Interviewer: What is the target, and where does the antibody sit on it?

Designer: It is a PqqD family protein from Streptomycetaceae, possibly just one domain of it. The antibody Fv covers helices and loops that mix acidic and hydrophobic side chains.

Interviewer: The target sequence is: MLTVAPGVHHAHVGGQTAILNVGTGRWVMLDPAASRIWQAIVLRGGVEGLAEEIAIPSGADTAAVHRAIGAAVNGMVDRGLLTDPGALRVRRPWRRKGGGR

The starting heavy and light chains are: VH: EVQLVQSGAEVKKPGESLKISCKGSGYNFSRWWVGWVRQMPGKGLEWMGIIHPNNGNTRYSPSFQGQVTISADKSISTAYLQWSSLKASDTAMYYCARKSYFSYTLAFWGQGTLVTVSS VL: DIVMTQSPDSLAVSLGERATINCKSSQSLSTSNPYNQYLAWYQQKPGQPPKLLIYWSHYRASGVPDRFSGSGSGTDFTLTISSLQAEDVAVYYCQQVRNYTATFGQGTKVEIK

Structure prediction before any mutation:
């Protein structure tokens, strides 16, 4: 599951999403399609089913929408806007006897 | 273009140590989980474990916990699989792969590293 | 741990005929979204790394021919090759992707009869 990366701030602006990365000093305005993907991740924890929600009402090709969502998610991760919470956690060594988590 | 390039084939004797590598390019290596998969000769795929290179957070399959060490050096975009003392039963092909955040699948695979352990 | 069991272990099918591979999981792979299941299919040809075929139980990965289809939900899943071609000779693996400890099925070898 992906979350907003540390030092990244976002706001909904005019139906779109403005994102500021404090660590790099860069900002970006997501277009409405990318904003929808961002909102799905931030508010409901993922993009499962989002392609169908977009494609079925509009009659768009679901496979094409899946590929577009995948590319957007990959880009957001590569740009450091999203991260996996598991990558941020500090392990607790004294819990080894409790088995794997 | 995303690429995972693994170190070359190894021929070792029982009891020797070994560290094999997987170098990622064409993406931000430190931000993506890298997994290791074993395939013994004539056998199926076995999930060994996964590492996030950013902080070294690692998860092992129960069958491999304590048997190998998975590590990464994000400064050179490289993940590692390591044995302190090889056994003949460690003879296998070893693959690294990058996990997708979209589908949770292994869409990008290294070419494999053949490890042969024999007297 | 989630155990993945494939059937059959091997399968011989005439060129142009349908091939069907089954996969069962020891636990449900359903997501909170009814359209998606935590299941993938891979193809591995001799001397090559595995190649992703199907994700979320039924979506084809990029470049995968439409003769490959996936179906099923919960604990029971199927990979179907509607018209087997010579290049489809391979071992096929299912994989659960529900957690970070991803488990493969044992594999199903497909051959031309």
């Amino acid at each position: 599951m992906l979350t907003v990366a540390p030092g990244v701030h976002h706001a909904h602006v005019g139906g779109q999403t403005a994102i500021l990365n404090v660590g790099t000093g860069r900002w970006v305005m997501l277009d409405p399609a990318a904003s929808r993907i961002w909102q799905a991740i931030v508010l409901r924890g993922g993009v499962e089913g989002l392609a169908e929600e977009i494609a079925i009402p509009s009659g768009a090709d679901t496979a094409a929408v899946h590929r577009a969502i995948g590319a957007a998610v990959n880009g957001m991760v590569d740009r450091g806007l999203l991260t996996d919470p598991g990558a941020l956690r500090v392990r607790r060594p004294w819990r080894r006897k409790g088995g794997g988590r | 273009e995303v690429q995972l390039v693994q170190s070359g084939a190894e021929v070792k004797k029982p009891g020797e140590s070994l560290k094999i590598s997987c170098k990622g390019s064409g993406y931000n290596f430190s931000r993506w989980w890298v997994g290791w998969v074993r395939q013994m000769p004539g056998k199926g795929l076995e999930w060994m474990g996964i590492i996030h290179p950013n902080n070294g957070n690692t998860r092992y399959s129960p069958s491999f916990q304590g048997q190998v060490t998975i590590s990464a050096d994000k400064s050179i975009s490289t993940a590692y699989l390591q044995w302190s003392s090889l056994k003949a039963s460690d003879t296998a092909m070893y693959y690294c792969a990058r996990k997708s955040y979209f589908s949770y699948t292994l869409a990008f695979w290294g070419q494999g590293t053949l490890v042969t352990v024999s007297s | 741990d989630i155990v993945m069991t494939q059937s059959p272990d091997s399968l011989a099918v005439s060129l142009g005929e349908r091939a069907t591979i089954n996969c069962k999981s020891s636990q449900s792979l359903s997501t909170s979204n009814p359209y998606n299941q935590y299941l993938a299919w891979y193809q591995q040809k001799p001397g090559q790394p595995p190649k992703l075929l199907i994700y979320w139980s039924h979506y084809r990965a990029s470049g995968v021919p439409d003769r490959f289809s996936g179906s099923g939900s919960g604990t029971d899943f199927t990979l179907t090759i509607s018209s087997l071609q010579a290049e489809d000779v391979a071992v096929y693996y299912c994989q659960q992707v529900r957690n970070y400890t991803a488990t493969f099925g044992q594999g199903t070898k497909v051959e031309i009869k």

How should we read the results?

Designer: All structures and binding outcomes are predictions, with no experiment behind them. Numbering is sequential along each chain, and each variant is compared with the parent sequence, the best design so far.

Interviewer: Does heavy F102->L improve binding to the target?

Designer: No, predicted binding is worse. In CDR-H3, the phenylalanine rests against target V47, H66, I69 and G70. Leucine yields no reliable placement of the antibody, which suggests that a smaller aliphatic side chain fills this patch poorly.

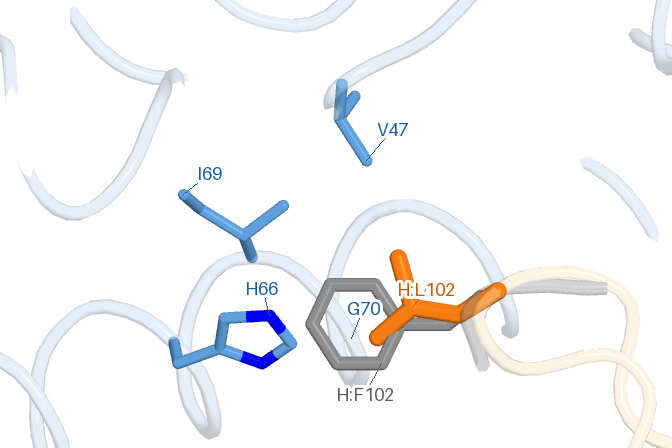
Heavy F102->L beside target V47, H66, I69 and G70, with the old side chain gray, the new one orange and target residues blue. Only one of the repeated predictions is pictured each time, with dashes for its possible hydrogen bonds; a bond that most other predictions lack is treated as absent in the text.

Interviewer: Does light Y38->F make the association less stable?

Designer: Yes, it is predicted to be less stable. This CDR-L1 tyrosine only grazes target E48, yet without its hydroxyl the docking becomes uncertain. So faint a contact doesn't explain the loss.

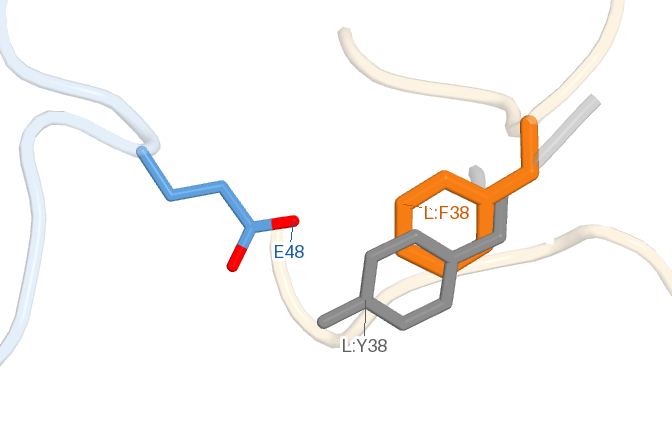
Light Y38->F beside target E48.

Interviewer: Should light Y59->R go into affinity maturation?

Designer: No, it is expected to undermine binding. The CDR-L2 tyrosine hydrogen-bonds to target E52 and lies against H66. Arginine might seem a good partner for glutamate, but it gives no dependable complex, so charge probably cannot replace the ring's fit.

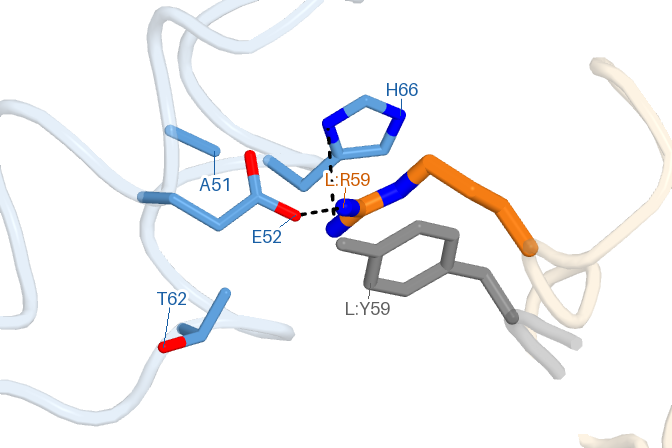
Light Y59->R near target E52, T62 and H66.

Interviewer: Do heavy T58->N, F102->W and Y104->K together improve binding?

Designer: No, they are roughly neutral in prediction. Heavy 58 loses a faint contact with target R91, and tryptophan keeps target H66 and G70 but not V47 or I69. Heavy 104 loses its hydrogen bond to target E48 while light Y38 gains one, perhaps compensating. The starting design remains the parent sequence.

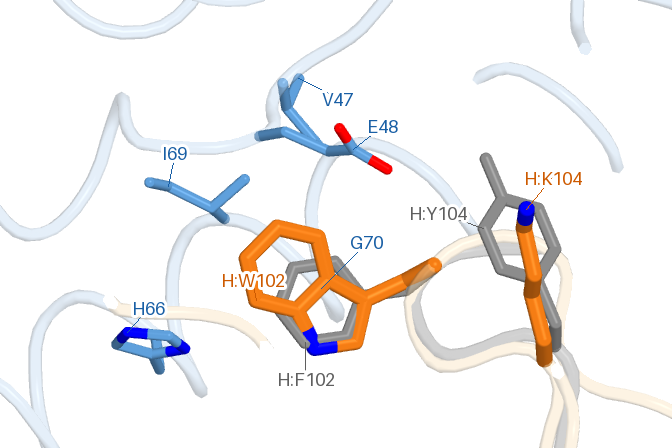
Heavy F102->W and Y104->K near target V47, E48, H66 and G70.

Interviewer: Does heavy H52->Y destabilize the association?

Designer: No, the modelled association becomes more stable, and the change is carried forward. Both residues touch target A87 from CDR-H2, so the benefit may come through neighbours. Heavy N57 and R59 gain hydrogen bonds to the target backbone at A87 and G86, respectively, and heavy W33 trades target G86 for A87. Heavy Y104 does lose its bond to target E48.

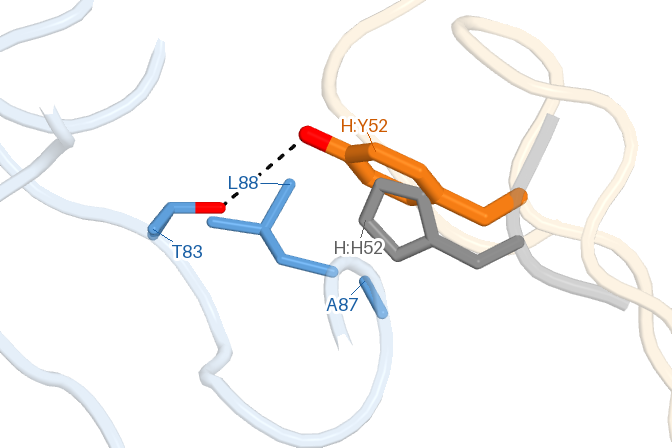
Heavy H52->Y near target T83, A87 and L88.

Interviewer: Does heavy W32->M belong in the maturation round?

Designer: No, it weakens predicted binding. This CDR-H1 tryptophan covers target N74, V77 and D78 and hydrogen-bonds to D78. Methionine merely brushes N74 and D78, and heavy R31 loses its bond to the target's D78 backbone. A flexible chain seems a poor substitute for a flat ring.

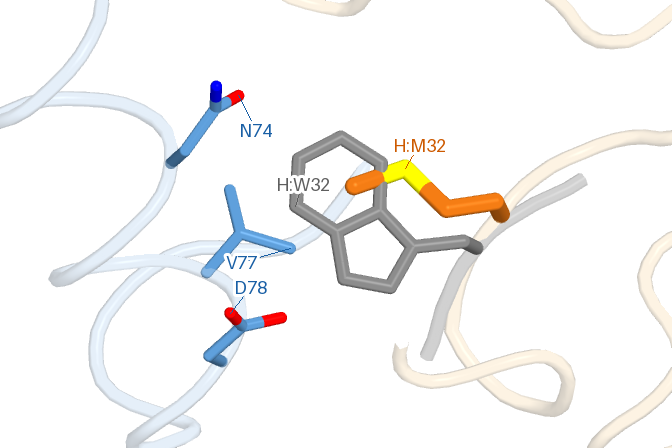
Heavy W32->M beside target N74, V77 and D78.

Interviewer: Does heavy N57->W improve binding?

Designer: No, computed binding is far worse. The CDR-H2 asparagine hydrogen-bonds to the backbone of target G86 and A87. Tryptophan leaves no trustworthy arrangement, plausibly because it is too bulky to reproduce those close polar contacts.

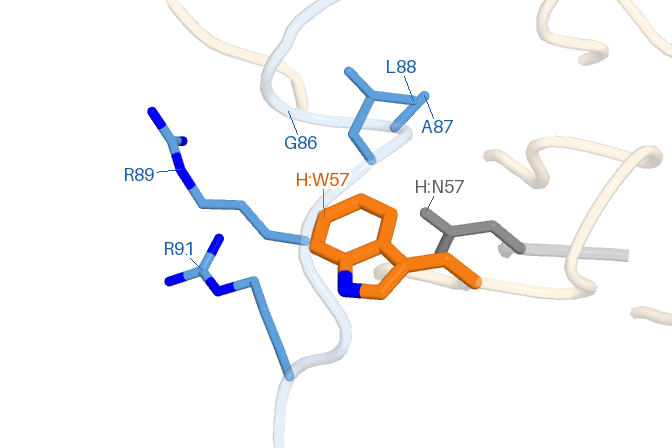
Heavy N57->W near target G86, A87, L88 and R89.

Interviewer: Does light Y35->F make the complex less stable?

Designer: No, predicted stability is about the same. This CDR-L1 position loses its contact with target E52, which apparently contributes little. The parent sequence keeps tyrosine.

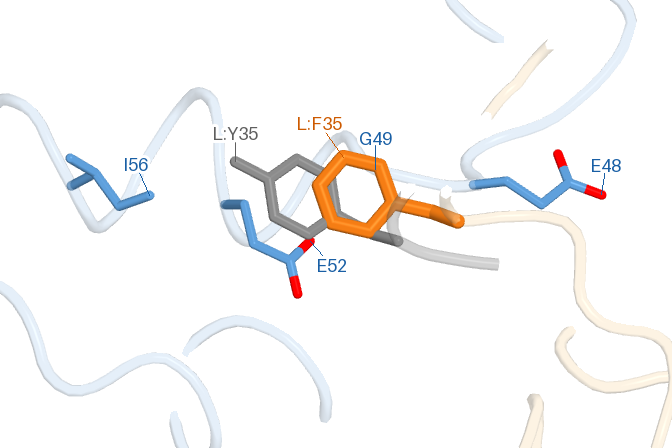
Light Y35->F near target E48, G49 and E52.

Interviewer: Should light W56->Q go forward?

Designer: No, it is predicted to undermine binding severely. The CDR-L2 tryptophan lies against target H66, and with glutamine the antibody cannot be placed reliably. The histidine probably needs a broad ring beside it.

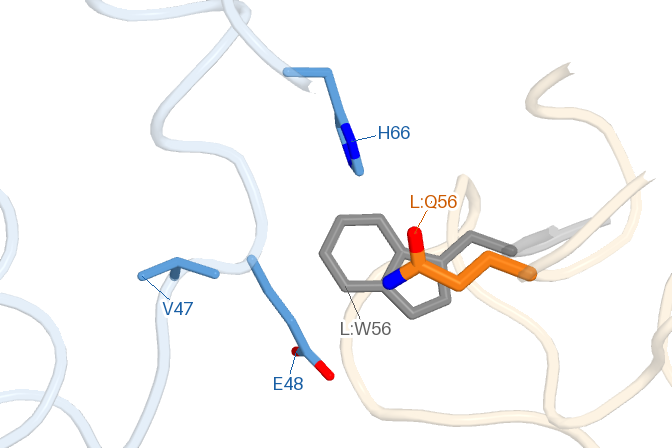
Light W56->Q near target V47, E48 and H66.

Interviewer: Does heavy N55->L strengthen binding?

Designer: No, modelled binding gets worse. The CDR-H2 asparagine hydrogen-bonds to the backbone of target A87, whereas leucine only skims A87 and L88. The antibody shifts, bringing light Y100 against target D84 and G86, but that apparently doesn't repay the lost bond.

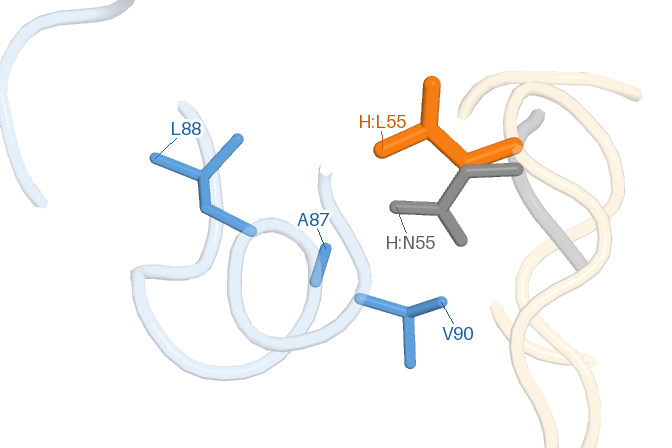
Heavy N55->L near target A87, L88 and V90.

Interviewer: Does light N33->Y loosen the association?

Designer: No, it is predicted to become far more stable, and the change joins the parent sequence. In CDR-L1, asparagine touches target E48 and bonds to its backbone, while tyrosine lies across both E48 and G49. Heavy Y104 now rests against target E48 and bonds to it again, and light N36 bonds to the target's G49 backbone. The gain may reflect this wider hold on the loop.

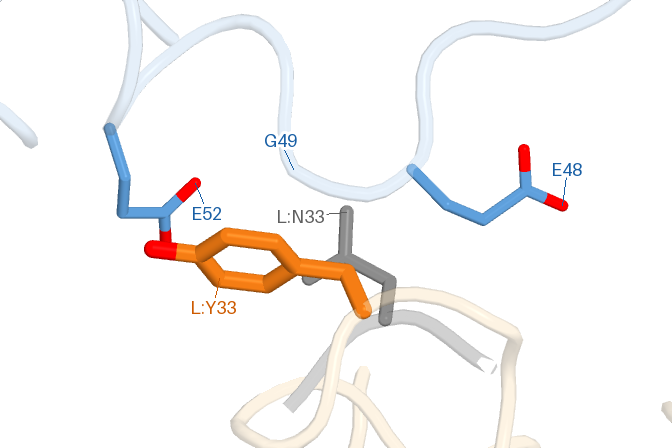
Light N33->Y beside target E48, G49 and E52.

Interviewer: Should heavy K99->R, heavy S100->D and light Y55->N enter the maturation round?

Designer: Yes, together they boost predicted binding, and all three are kept. In CDR-H3, neither old residue has a steady target contact; now heavy R99 grazes target D84 and heavy D100 hydrogen-bonds to target N74. Light N55, in the framework, keeps the bond to target H66 without tyrosine's packing.

Elsewhere, heavy N28 gains a bond to target D78, the heavy Y101 backbone bonds to target N74, and heavy F102 reaches target V73. These gains may outweigh heavy R31 and W32 leaving target V77 and heavy Y52 losing a bond to target T83. No single change can take the credit.

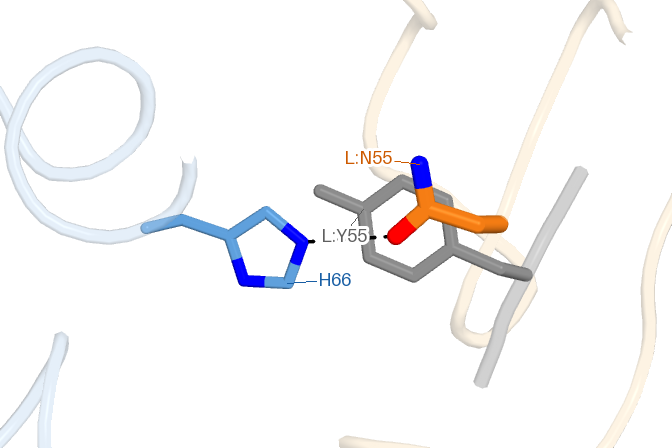
Light Y55->N beside target H66.

Interviewer: Does heavy F102->Y improve binding?

Designer: No, the prediction is roughly neutral, so phenylalanine stays. Tyrosine covers the same patch, consistent with the ring being what matters. It adds a hydrogen bond to target H66, but light N55 loses its own. The light R60 backbone also gains a bond to target R67, while light N36 loses one to the target's E48 backbone.

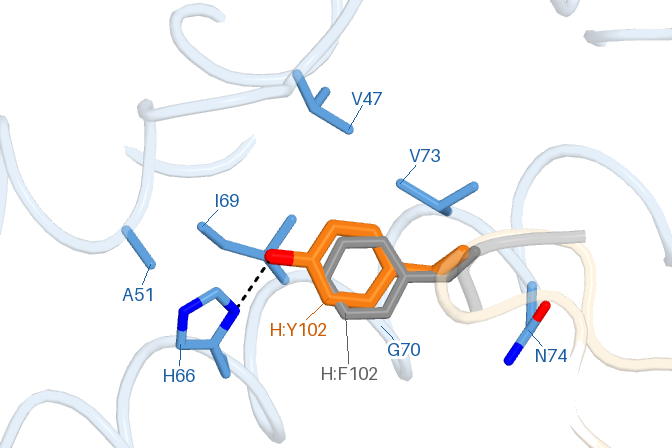
Heavy F102->Y among target V47, H66, I69, G70 and V73.

Interviewer: Does heavy W32->F make the association less stable?

Designer: No, computed stability is about the same, and the parent sequence stands. Phenylalanine cannot hydrogen-bond to target D78, and heavy N28 loses its hold there too, but the ring covers target N74, V77 and D78. Set beside methionine, this suggests aromatic packing matters more than the bond.

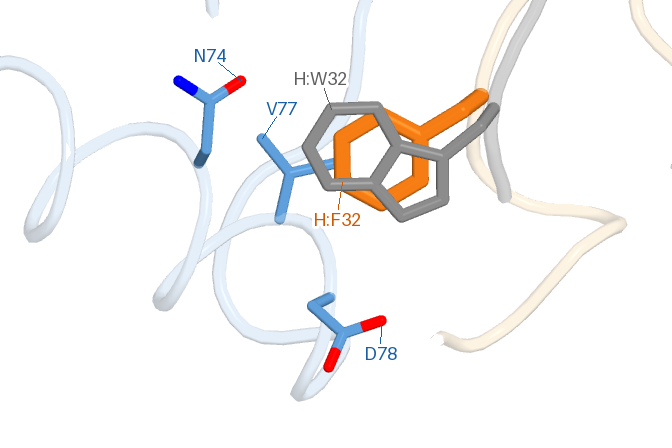
Heavy W32->F beside target N74, V77 and D78.

Interviewer: Should light Y33->D go into affinity maturation?

Designer: It is optional, since predicted binding seems unaffected, and tyrosine stays. Aspartate still contacts target E48 and G49, though it sits near the similarly charged E52, and light S32 and N36 lose bonds to target E48. Tyrosine's advantage over asparagine therefore seems not to require a ring.

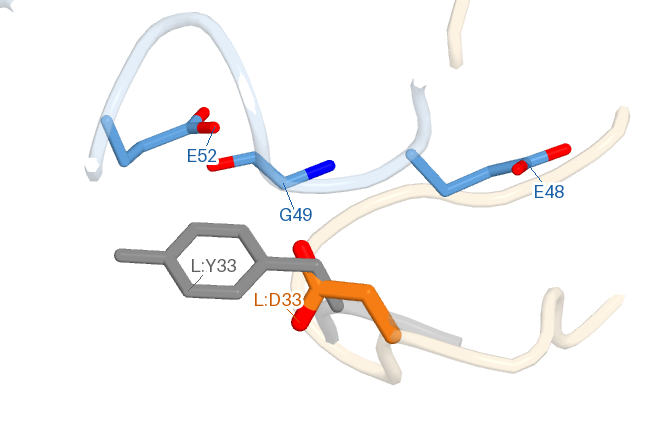
Light Y33->D beside target E48, G49 and E52.

Interviewer: Does heavy Y101->R improve binding?

Designer: No, it makes predicted binding much worse. This CDR-H3 tyrosine spans target L2, V77 and D84. Arginine retains only V77 and the backbone bond to target N74, while heavy N28 lets go of target D78. A flexible, charged chain probably fits this partly hydrophobic surface badly.

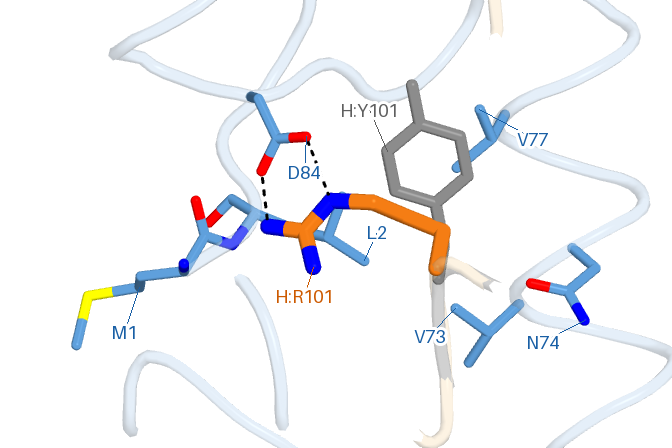
Heavy Y101->R near target L2, N74, V77 and D84.

Interviewer: Do heavy F102->N, light S32->Y and light Y59->I destabilize the complex?

Designer: Yes, the modelled complex is less stable. Heavy N102 keeps only target G70 from its patch. Light 32, in CDR-L1, loses its bonds to target E48, and light I59 keeps target A63 and H66 but loses T62 and the bond to E52. New contacts elsewhere, including heavy Y52 bonding to target T83, apparently fall short, and the blame can't be apportioned.

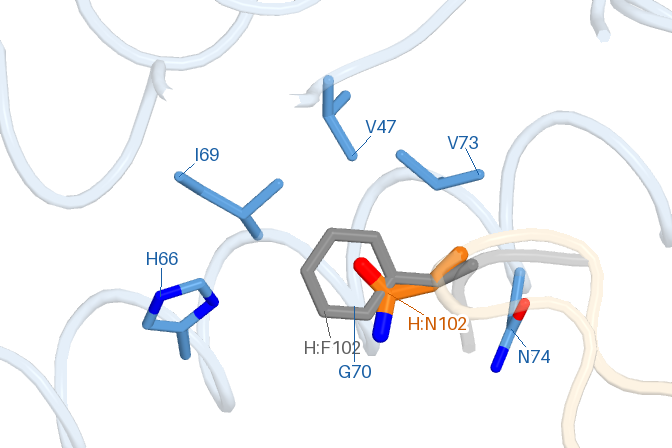
Heavy F102->N among target V47, H66, I69, G70 and V73.

Interviewer: Should heavy D100->A, heavy Y101->F and light Y100->D go forward?

Designer: No, they are expected to weaken binding greatly. Both heavy positions lose their bonds to target N74, although phenylalanine preserves tyrosine's packing. Light 100, in CDR-L3, loses its bond to target D84, which aspartate may also repel. Heavy N28 and R31 lose contacts with target D78 as well. The three effects aren't separable here.

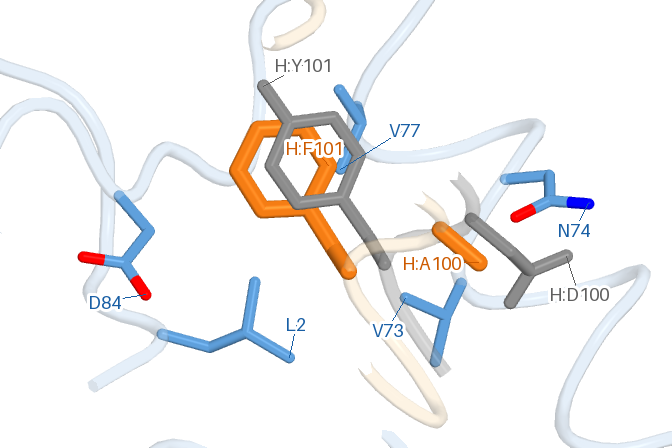
Heavy D100->A and Y101->F near target L2, N74, V77 and D84.

Interviewer: Which design comes out best?

Designer: The one carrying heavy H52->Y, K99->R and S100->D with light N33->Y and Y55->N. Its predicted binding is far better than the starting design's, and its interface is modelled with confidence.

Its sequence is: VH: EVQLVQSGAEVKKPGESLKISCKGSGYNFSRWWVGWVRQMPGKGLEWMGIIYPNNGNTRYSPSFQGQVTISADKSISTAYLQWSSLKASDTAMYYCARRDYFSYTLAFWGQGTLVTVSS VL: DIVMTQSPDSLAVSLGERATINCKSSQSLSTSYPYNQYLAWYQQKPGQPPKLLINWSHYRASGVPDRFSGSGSGTDFTLTISSLQAEDVAVYYCQQVRNYTATFGQGTKVEIK

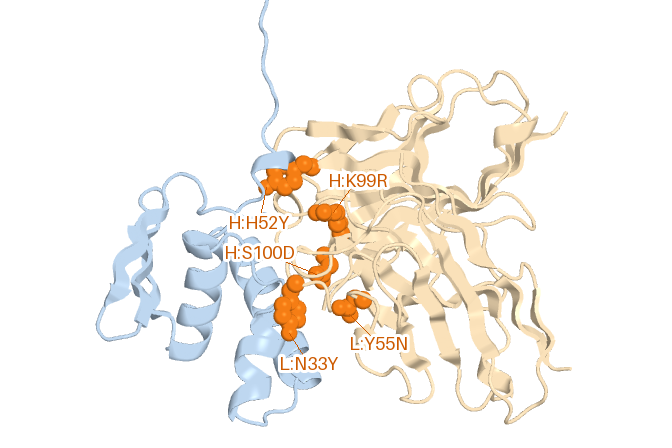
The whole final complex, with the target pale blue, the binder pale orange and side chains that differ from the start as orange spheres.

Interviewer: What does this target want from a binder?

Designer: The predictions favor aromatic rings against its helices: heavy 102 on the patch around target I69 and G70, heavy Y101 at target V77, heavy 32 at target N74 and D78, and light W56 and Y59 around target H66. Phenylalanine or tyrosine serves at heavy 102, and tryptophan or phenylalanine at heavy 32.

Around those rings, they favor asparagines at heavy 55 and 57 for the target backbone at G86 and A87, with tyrosine at heavy 52. Near target E48 and G49, they favor tyrosine at light 38 and tyrosine or aspartate at light 33. Hydrogen bonds from heavy D100 to target N74 and light Y100 to target D84 look useful, though that evidence comes from combined changes.

They argue against swapping the central rings for non-aromatic side chains, or the heavy asparagines at 55 and 57 for hydrophobic ones. A nearby acid on the target is not reason enough to replace a tyrosine with arginine.